# Mutating a minibinder against an Akkermansia DUF5069 protein

The binder covers a surface of helices and loops where charged side chains lie beside exposed aromatic and aliphatic ones. This surface belongs to a DUF5069 domain-containing protein from Akkermansia.

Target sequence: MMEEDWNDTFYDLFREAVGRYHEGHRNVDGFFTDQEIIFLSSIGCRTRELFDFVETYARTGEPSPTTVLLMAAARRDFFLTVQHGQFYQGKPVIGYDLPGFGDELCGLPYLPRLIAKARAKLVGSMGDDIIYCCENDRRFFRDHGNIHPADFLRVVWAAGDSDPKVYDYVRQRTLSVSSAVPDNEQT

Starting binder, 69 residues: MDWVEYFLEKIRGHGLEDLADEVEEAYRESPDEIAAIDAVYRILVRYAEEHPEDRSFVLSVIRDYMNYV

Predicted structure:
Amino acid sequence: MMEEDWNDTFYDLFREAVGRYHEGHRNVDGFFTDQEIIFLSSIGCRTRELFDFVETYARTGEPSPTTVLLMAAARRDFFLTVQHGQFYQGKPVIGYDLPGFGDELCGLPYLPRLIAKARAKLVGSMGDDIIYCCENDRRFFRDHGNIHPADFLRVVWAAGDSDPKVYDYVRQRTLSVSSAVPDNEQT
Amino acid sequence: MDWVEYFLEKIRGHGLEDLADEVEEAYRESPDEIAAIDAVYRILVRYAEEHPEDRSFVLSVIRDYMNYV
């Protein structure tokens, strides 16, 4: 017996939810059916998390449904393997407690804030006022070697509490794209 | 900066004049755009926590803000 792939279910739900948003359903409370909530819970996804991406995509076209799915996969893997299928029960991380927009890691602004958001996304501890992969996060990723947001989650996961390991990744991505070996000079 | 006027109009349109005044002051007192963005964000988050009956609206502002800035 083949079981249905969770990623097909998630993708279909995301597309359905975008349609609901366009039809005028703009309140996260009561947005998802009980069966949809049960499914999201099984993969470690809070309803607010999916709603936030539905809203962002509906309004701006970003992040793509495929990018949202890949981030959900990273969260689901963490949820099942590290948290043993049990949701975080502590105090949520709220935006007021995040590092500032201009705070630096190894001279790189914004990175401490981005790391804190990525950890909160992995753990499932984001408060209602935090979005991982917001416009500023996406700008950072574009400016630093076109880092994929889901790849960044897995880098942060692998780094544990070592912020310098995350910085090393960002630096290497930036150098691999920028000026070390310019494509134009190969003709 | 057009973003602050947009958000001030949204907040005032909802009737939260004290929040709007606090946001406007933080914007004007900030030394640069990054500091202004951070200061306004922190005000919005604190206000949502302190005012439960306005929390839903303020969270909608924060969400719009995170997509705008």
């Amino acid at each position: 017996m083949m079981e249905e792939d969770w990623n097909d279910t998630f993708y279909d739900l995301f597309r359905e939810a975008v349609g609901r948003y366009h039809e005028g359903h703009r309140n996260v409370d009561g947005f998802f059916t009980d069966q949809e909530i049960i499914f999201l819970s099984s993969i470690g996804c809070r309803t607010r998390e999916l709603f936030d991406f539905v809203e962002t995509y509906a309004r701006t076209g970003e992040p793509s449904p495929t990018t949202v799915l890949l981030m959900a996969a990273a969260r689901r893997d963490f949820f099942l393997t590290v948290q043993h299928g049990q949701f975080y029960q502590g105090k949520p991380v709220i935006g007021y407690d995040l590092p500032g927009f201009g705070d630096e890691l190894c001279g790189l602004p914004y990175l401490p804030r981005l790391i804190a958001k990525a950890r909160a996304k992995l753990v499932g501890s984001m408060g209602d006022d935090i979005i991982y992969c917001c416009e500023n996060d996406r700008r950072f990723f574009r400016d630093h070697g076109n880092i994929h947001p889901a790849d960044f989650l897995r880098v942060v996961w692998a780094a544990g509490d070592s912020d310098p390991k995350v910085y090393d990744y960002v630096r290497q991505r930036t150098l691999s794209v920028s000026s070390a070996v310019p494509d134009n000079e190969q003709t | 900066m057009d973003w602050v006027e947009y958000f001030l109009e949204k907040i005032r349109g909802h009737g939260l004049e004290d929040l709007a005044d606090e946001v406007e002051e933080a914007y004007r007192e900030s030394p640069d755009e990054i500091a202004a963005i951070d200061a306004v964000y922190r005000i919005l988050v604190r206000y949502a926590e302190e005012h439960p009956e306005d929390r839903s609206f303020v969270l909608s502002v924060i969400r719009d803000y995170m997509n705008y800035v």

All structures and binding effects here are model predictions, and experiments might show otherwise. Each candidate carries mutations in the binder and is compared with the template, the best design up to that point.

## 1. p.Met66Arg

With p.Met66Arg in helix 4, the candidate comes out behind in the prediction. Methionine rests against target Asp129 and Ile131, whereas the arginine variant cannot be placed reliably. A charged tip may suit the greasy isoleucine poorly.

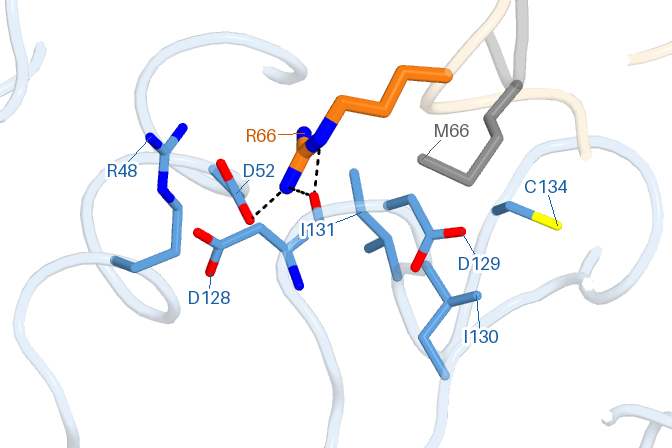
Close-up of p.Met66Arg with target Asp129 and Ile131, showing the old side chain in gray, the new in orange and target residues in blue. Only one of the repeated predictions is pictured each time, with dashes for its possible hydrogen bonds; the text counts only contacts that most of the models share.

## 2. p.Ile62Tyr

Also in helix 4, p.Ile62Tyr is predicted to destabilize the complex. Isoleucine lies against target Asp129. The variant's pose is uncertain, perhaps because the larger ring lacks room.

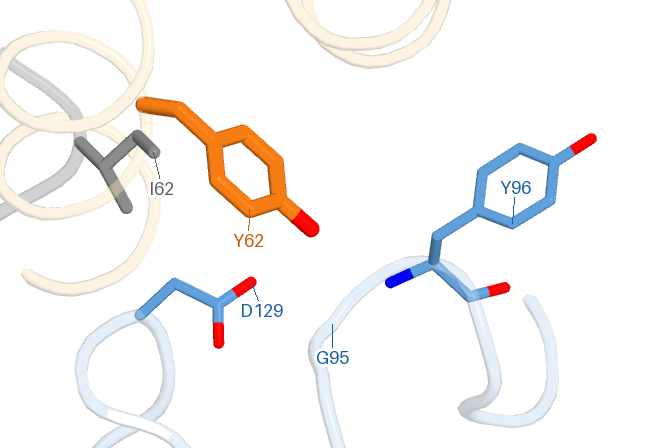
p.Ile62Tyr with target Gly95, Tyr96 and Asp129.

## 3. p.Arg42Thr

The helix 3 mutation p.Arg42Thr falls behind in the prediction. Arginine hydrogen-bonds to the backbone of target Tyr96 and Leu98, despite the nearby positive charge of target Arg113. Threonine may be too short for this loop, though no dependable pose emerges.

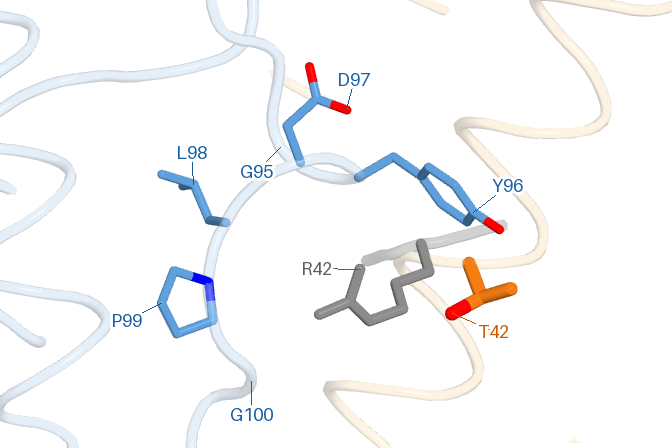
p.Arg42Thr with target Tyr96 and Leu98.

## 4. p.Val45Thr and p.Asp64Ala

Together, p.Val45Thr (helix 3) and p.Asp64Ala (helix 4) are predicted to destabilize the complex. Valine touches target Tyr96 and Asp129, and aspartate forms a salt bridge with target Arg59. Added polarity or lost charge could be responsible, but the binding mode is unresolved.

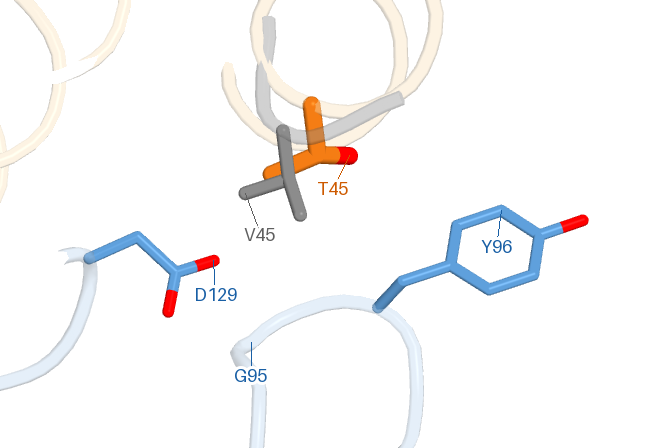
p.Val45Thr with target Gly95, Tyr96 and Asp129.

## 5. p.Arg63Glu

The charge reversal p.Arg63Glu, in helix 4, comes out behind in the prediction. Arginine forms salt bridges with target Asp52 and Glu55 while pressing against the like-charged target Arg48. Glutamate probably repels those acids, and the variant has no trustworthy pose.

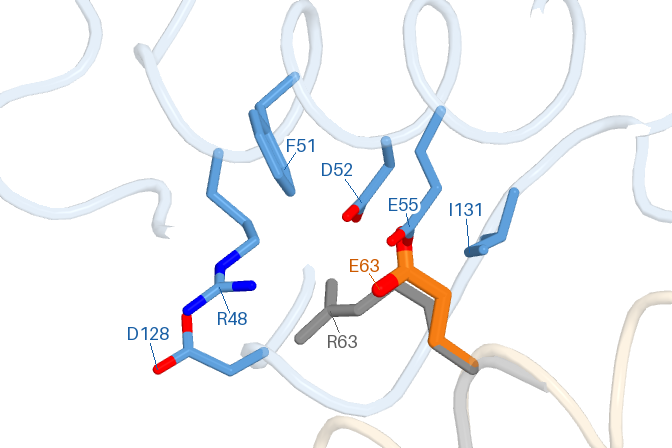
p.Arg63Glu laid onto the earlier design's pose, with target Arg48, Asp52 and Glu55.

## 6. p.Arg63Asn

At the same position, p.Arg63Asn comes out far ahead in the prediction and becomes the template. Asparagine gives up the salt bridges, hydrogen-bonds to target Thr56 and the Asp52 backbone, and nestles against target Glu55 and Ile131. A compact neutral amide plausibly suits this mixed-charge patch, escaping repulsion from target Arg48. Binder Ser60 gains hydrogen bonds to target Glu55 and Arg59, while binder Asp64 loses its salt bridge.

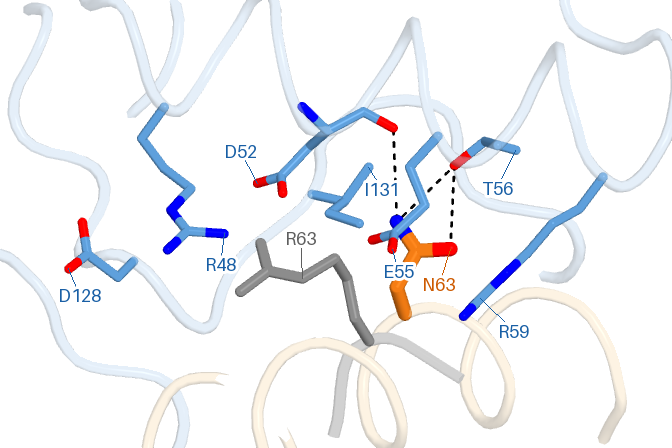
p.Arg63Asn with target Arg48, Asp52, Glu55, Thr56 and Ile131.

## 7. p.Arg42Lys and p.Arg55Glu

Combining p.Arg42Lys (helix 3) with p.Arg55Glu (helix 4) is predicted to destabilize the complex greatly. In the template, Arg42 leans on target Tyr96 and Arg55 pairs with target Asp128. Turning that salt bridge into a repulsion is a plausible cause, but the pose is uncertain and neither mutation is tested alone.

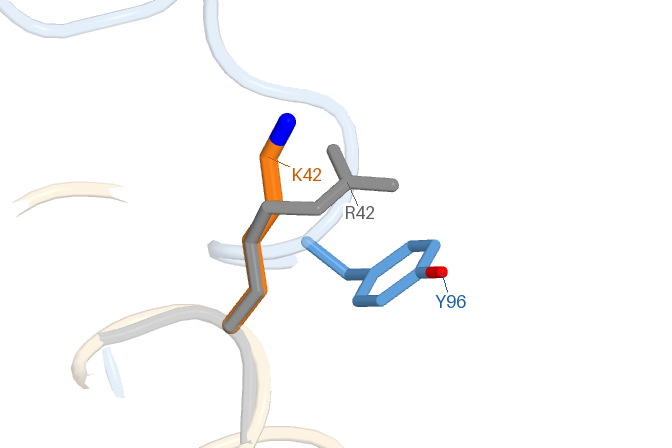
p.Arg42Lys laid onto the earlier design's pose, with target Tyr96.

## 8. p.Tyr68Arg

Near the end of helix 4, p.Tyr68Arg is predicted to stabilize the complex and is carried forward. Neither residue keeps steady contact with the target. The only new feature, binder Arg42 approaching the like-charged target Arg113, does not explain the gain.

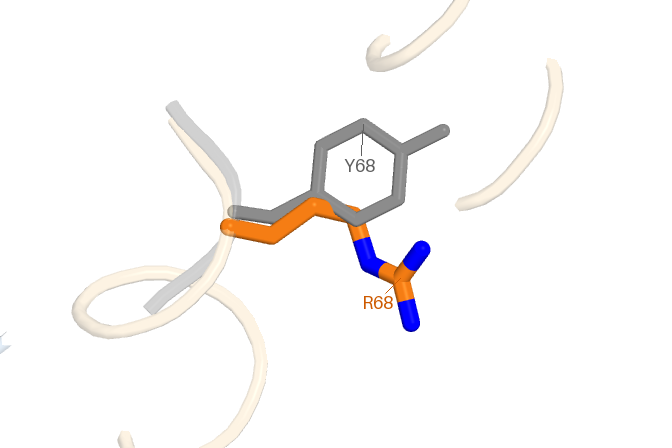
p.Tyr68Arg, with no target residue close enough to draw.

## 9. p.Asp38Glu

In helix 3, p.Asp38Glu leaves the candidate behind in the prediction. Both acids touch target Phe101, but binder Ile34 loses that ring and binder Arg42 loses its hydrogen bonds to the target backbone. The extra methylene may nudge the helix away.

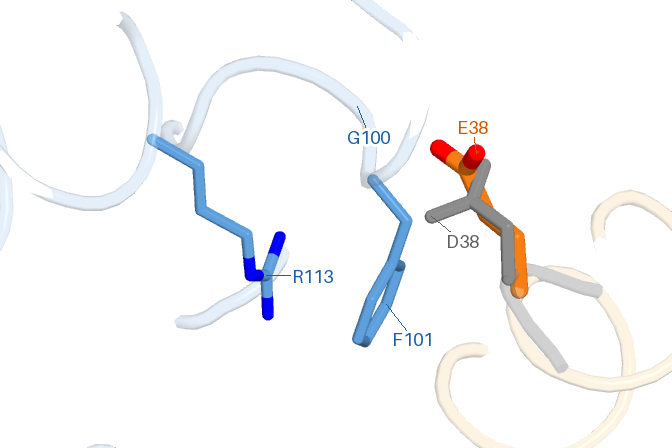
p.Asp38Glu with target Gly100, Phe101 and Arg113.

## 10. p.Asn67Leu

The helix 4 mutation p.Asn67Leu comes out far behind in the prediction. Asparagine hydrogen-bonds to target Thr56, Arg138 and the Glu135 backbone. Leucine lies against target Thr56, Arg59 and Thr60 but has no polar tip, which probably explains the loss. Binder Ser60 also loses its bonds to target Arg59.

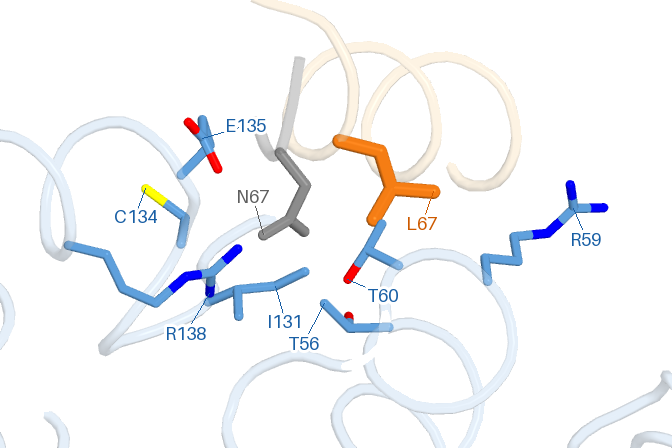
p.Asn67Leu with target Thr56, Arg59, Glu135 and Arg138.

## 11. p.Asp64Leu and p.Met66Ile

The helix 4 pair p.Asp64Leu and p.Met66Ile is predicted to destabilize the complex severely. Aspartate only grazes target Arg59, while methionine contacts target Cys134 and shares a backbone hydrogen bond with target Glu135. Isoleucine's branch near the backbone may fit badly, but the variant cannot be positioned reliably and either mutation could contribute.

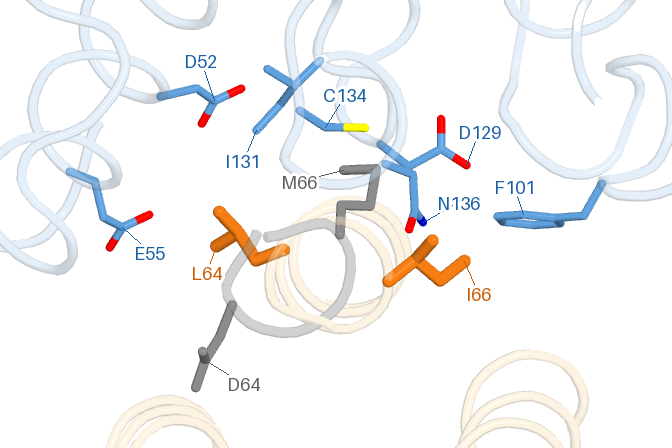
p.Met66Ile and p.Asp64Leu with target Glu55, Ile131 and Cys134.

## 12. p.Ile34Val

With p.Ile34Val in helix 3, the prediction is essentially unchanged, and the template stays. Both side chains meet target Phe101, so the extra carbon appears dispensable.

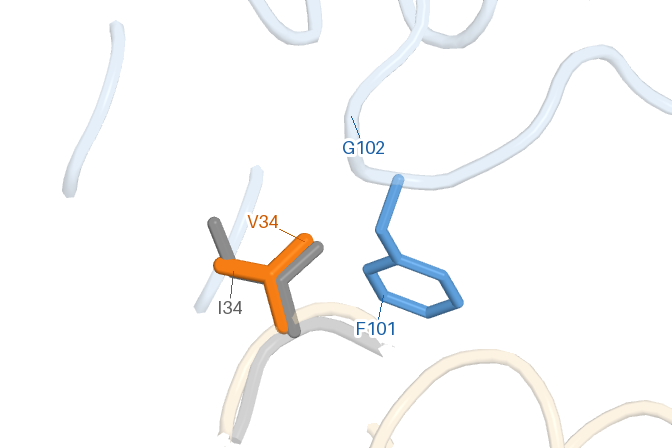
p.Ile34Val with target Phe101 and Gly102.

## 13. p.Leu59Ile

In helix 4, p.Leu59Ile puts the candidate far behind in the prediction. Both isomers touch target Asp128 and Asp129, but binder Ser60 loses its hydrogen bonds to target Arg59, and binder Asn63 trades the backbone of target Asp52 for its side chain. Moving the branch point may shift the helix.

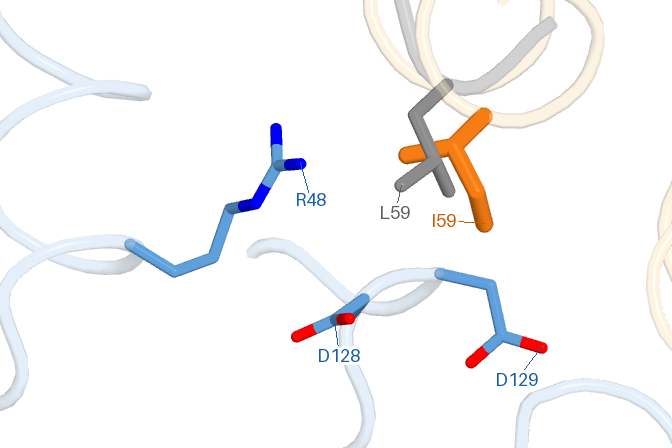
p.Leu59Ile with target Arg48, Asp128 and Asp129.

## 14. p.Leu59Tyr and p.Asn67Tyr

Introducing p.Leu59Tyr and p.Asn67Tyr into helix 4 is predicted to destabilize the complex strongly. Bulky rings replace the leucine beside target Asp128 and Asp129 and the asparagine bonded to target Thr56 and Arg138. Either could crowd the interface, and no credible pose is found.

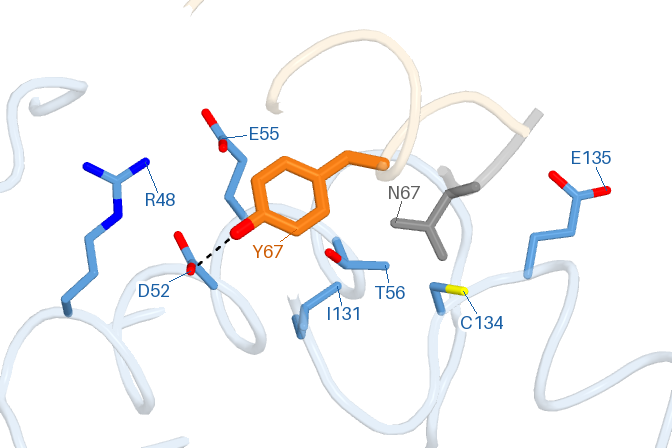
p.Asn67Tyr with target Thr56, Cys134 and Glu135.

## 15. p.Ile34Phe and p.Leu59Lys

A candidate with p.Ile34Phe (helix 3) and p.Leu59Lys (helix 4) finishes far behind in the prediction. Phenylalanine might stack on target Phe101, which isoleucine touches, and lysine might pair with the target aspartates beside leucine. The pose is too uncertain to support either idea or to apportion the loss.

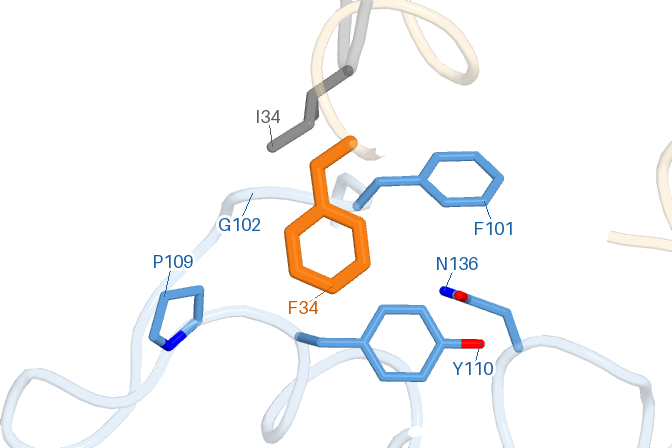
p.Ile34Phe with target Phe101, Gly102 and Tyr110.

## 16. p.Arg42Leu and p.Ser60Asp

Pairing p.Arg42Leu (helix 3) with p.Ser60Asp (helix 4) comes out about level in the prediction and is not retained. Leucine keeps contact with target Tyr96, shedding both the backbone hydrogen bonds and the repulsion from target Arg113. Aspartate gains a salt bridge with target Arg59 but faces the like charge of target Glu55, formerly serine's partner. These effects may cancel.

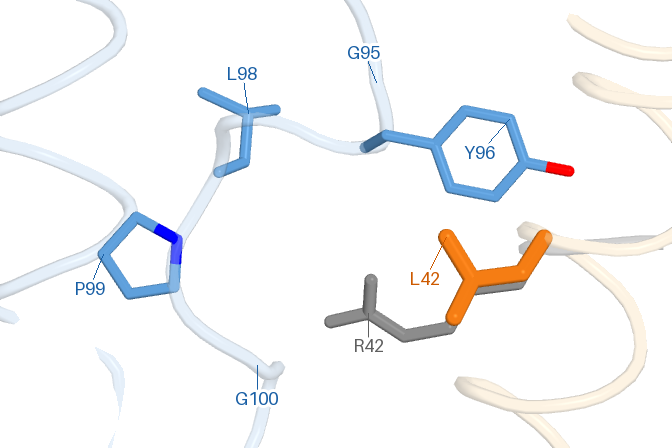
p.Arg42Leu with target Tyr96 and Leu98.

## 17. p.Glu49Arg and p.Met66Leu

Jointly, p.Glu49Arg (helix 3) and p.Met66Leu (helix 4) are predicted to stabilize the complex, and both enter the template. Glutamate sits near the like-charged target Asp129, whereas arginine just brushes target Ile94. Leucine preserves methionine's contacts with target Cys134 and Glu135 and adds target Ile131. Reduced repulsion, closer hydrophobic fit or both may account for the gain.

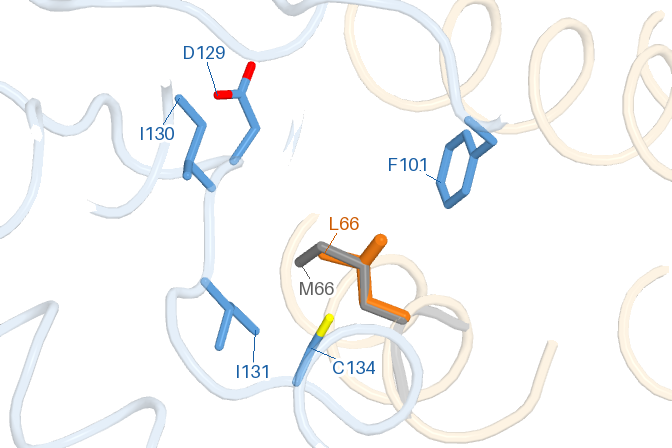
p.Met66Leu with target Ile131 and Cys134.

## 18. p.Ile43Thr

The helix 3 mutation p.Ile43Thr makes little difference to the prediction and is not kept. Neither side chain has a lasting target contact, although binder Val69 loses its backbone hydrogen bond to target Asn136.

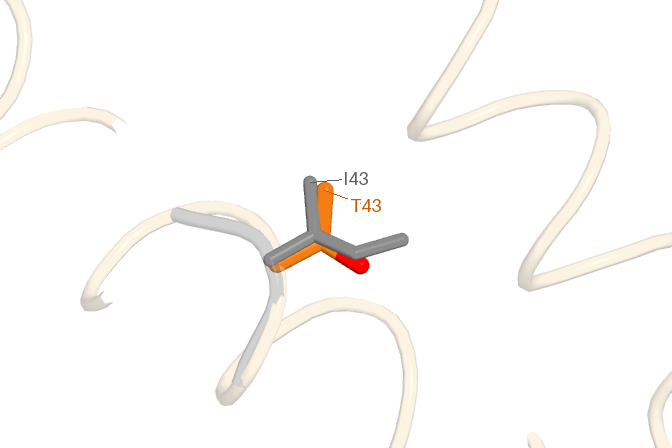
p.Ile43Thr, with no target residue near enough to show.

## The resulting design

The best design is candidate 17, carrying p.Glu49Arg, p.Arg63Asn, p.Met66Leu and p.Tyr68Arg. It comes out far ahead of the start in the prediction, with a confidently modelled interface.

Final binder: MDWVEYFLEKIRGHGLEDLADEVEEAYRESPDEIAAIDAVYRILVRYAREHPEDRSFVLSVINDYLNRV

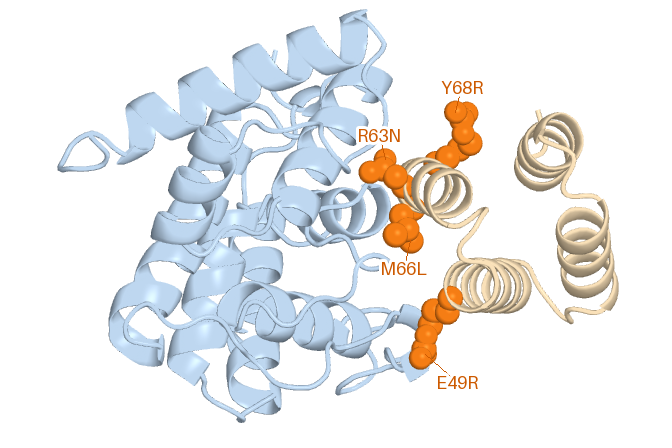
The final complex, with the target pale blue, the binder pale orange and side chains differing from the start as orange spheres.

## What the predictions favor

On binder helix 4, the predictions favor compact, neutral hydrogen bonding: Asn63 among target Asp52, Glu55 and Thr56, and Asn67 reaching target Thr56, Glu135 and Arg138. Binder Ser60 adds bonds to target Glu55 and Arg59. Shape appears important at binder position 59, where leucine is preferred even to isoleucine, beside the salt bridge from binder Arg55 to target Asp128. Binder Leu66 covers target Ile131 and Cys134, though its predicted benefit is inseparable from that of binder Arg49.

On helix 3, binder Ile34 (or valine), Ile37, Asp38 and Tyr41 gather around target Phe101, while binder Arg42 and Val45 meet target Tyr96. Binder Arg68 is favored for reasons the contacts leave open.

The predictions argue against arginine or glutamate at binder position 63, leucine at 67, arginine at 66, tyrosine at 62, threonine at 42 and glutamate at 38.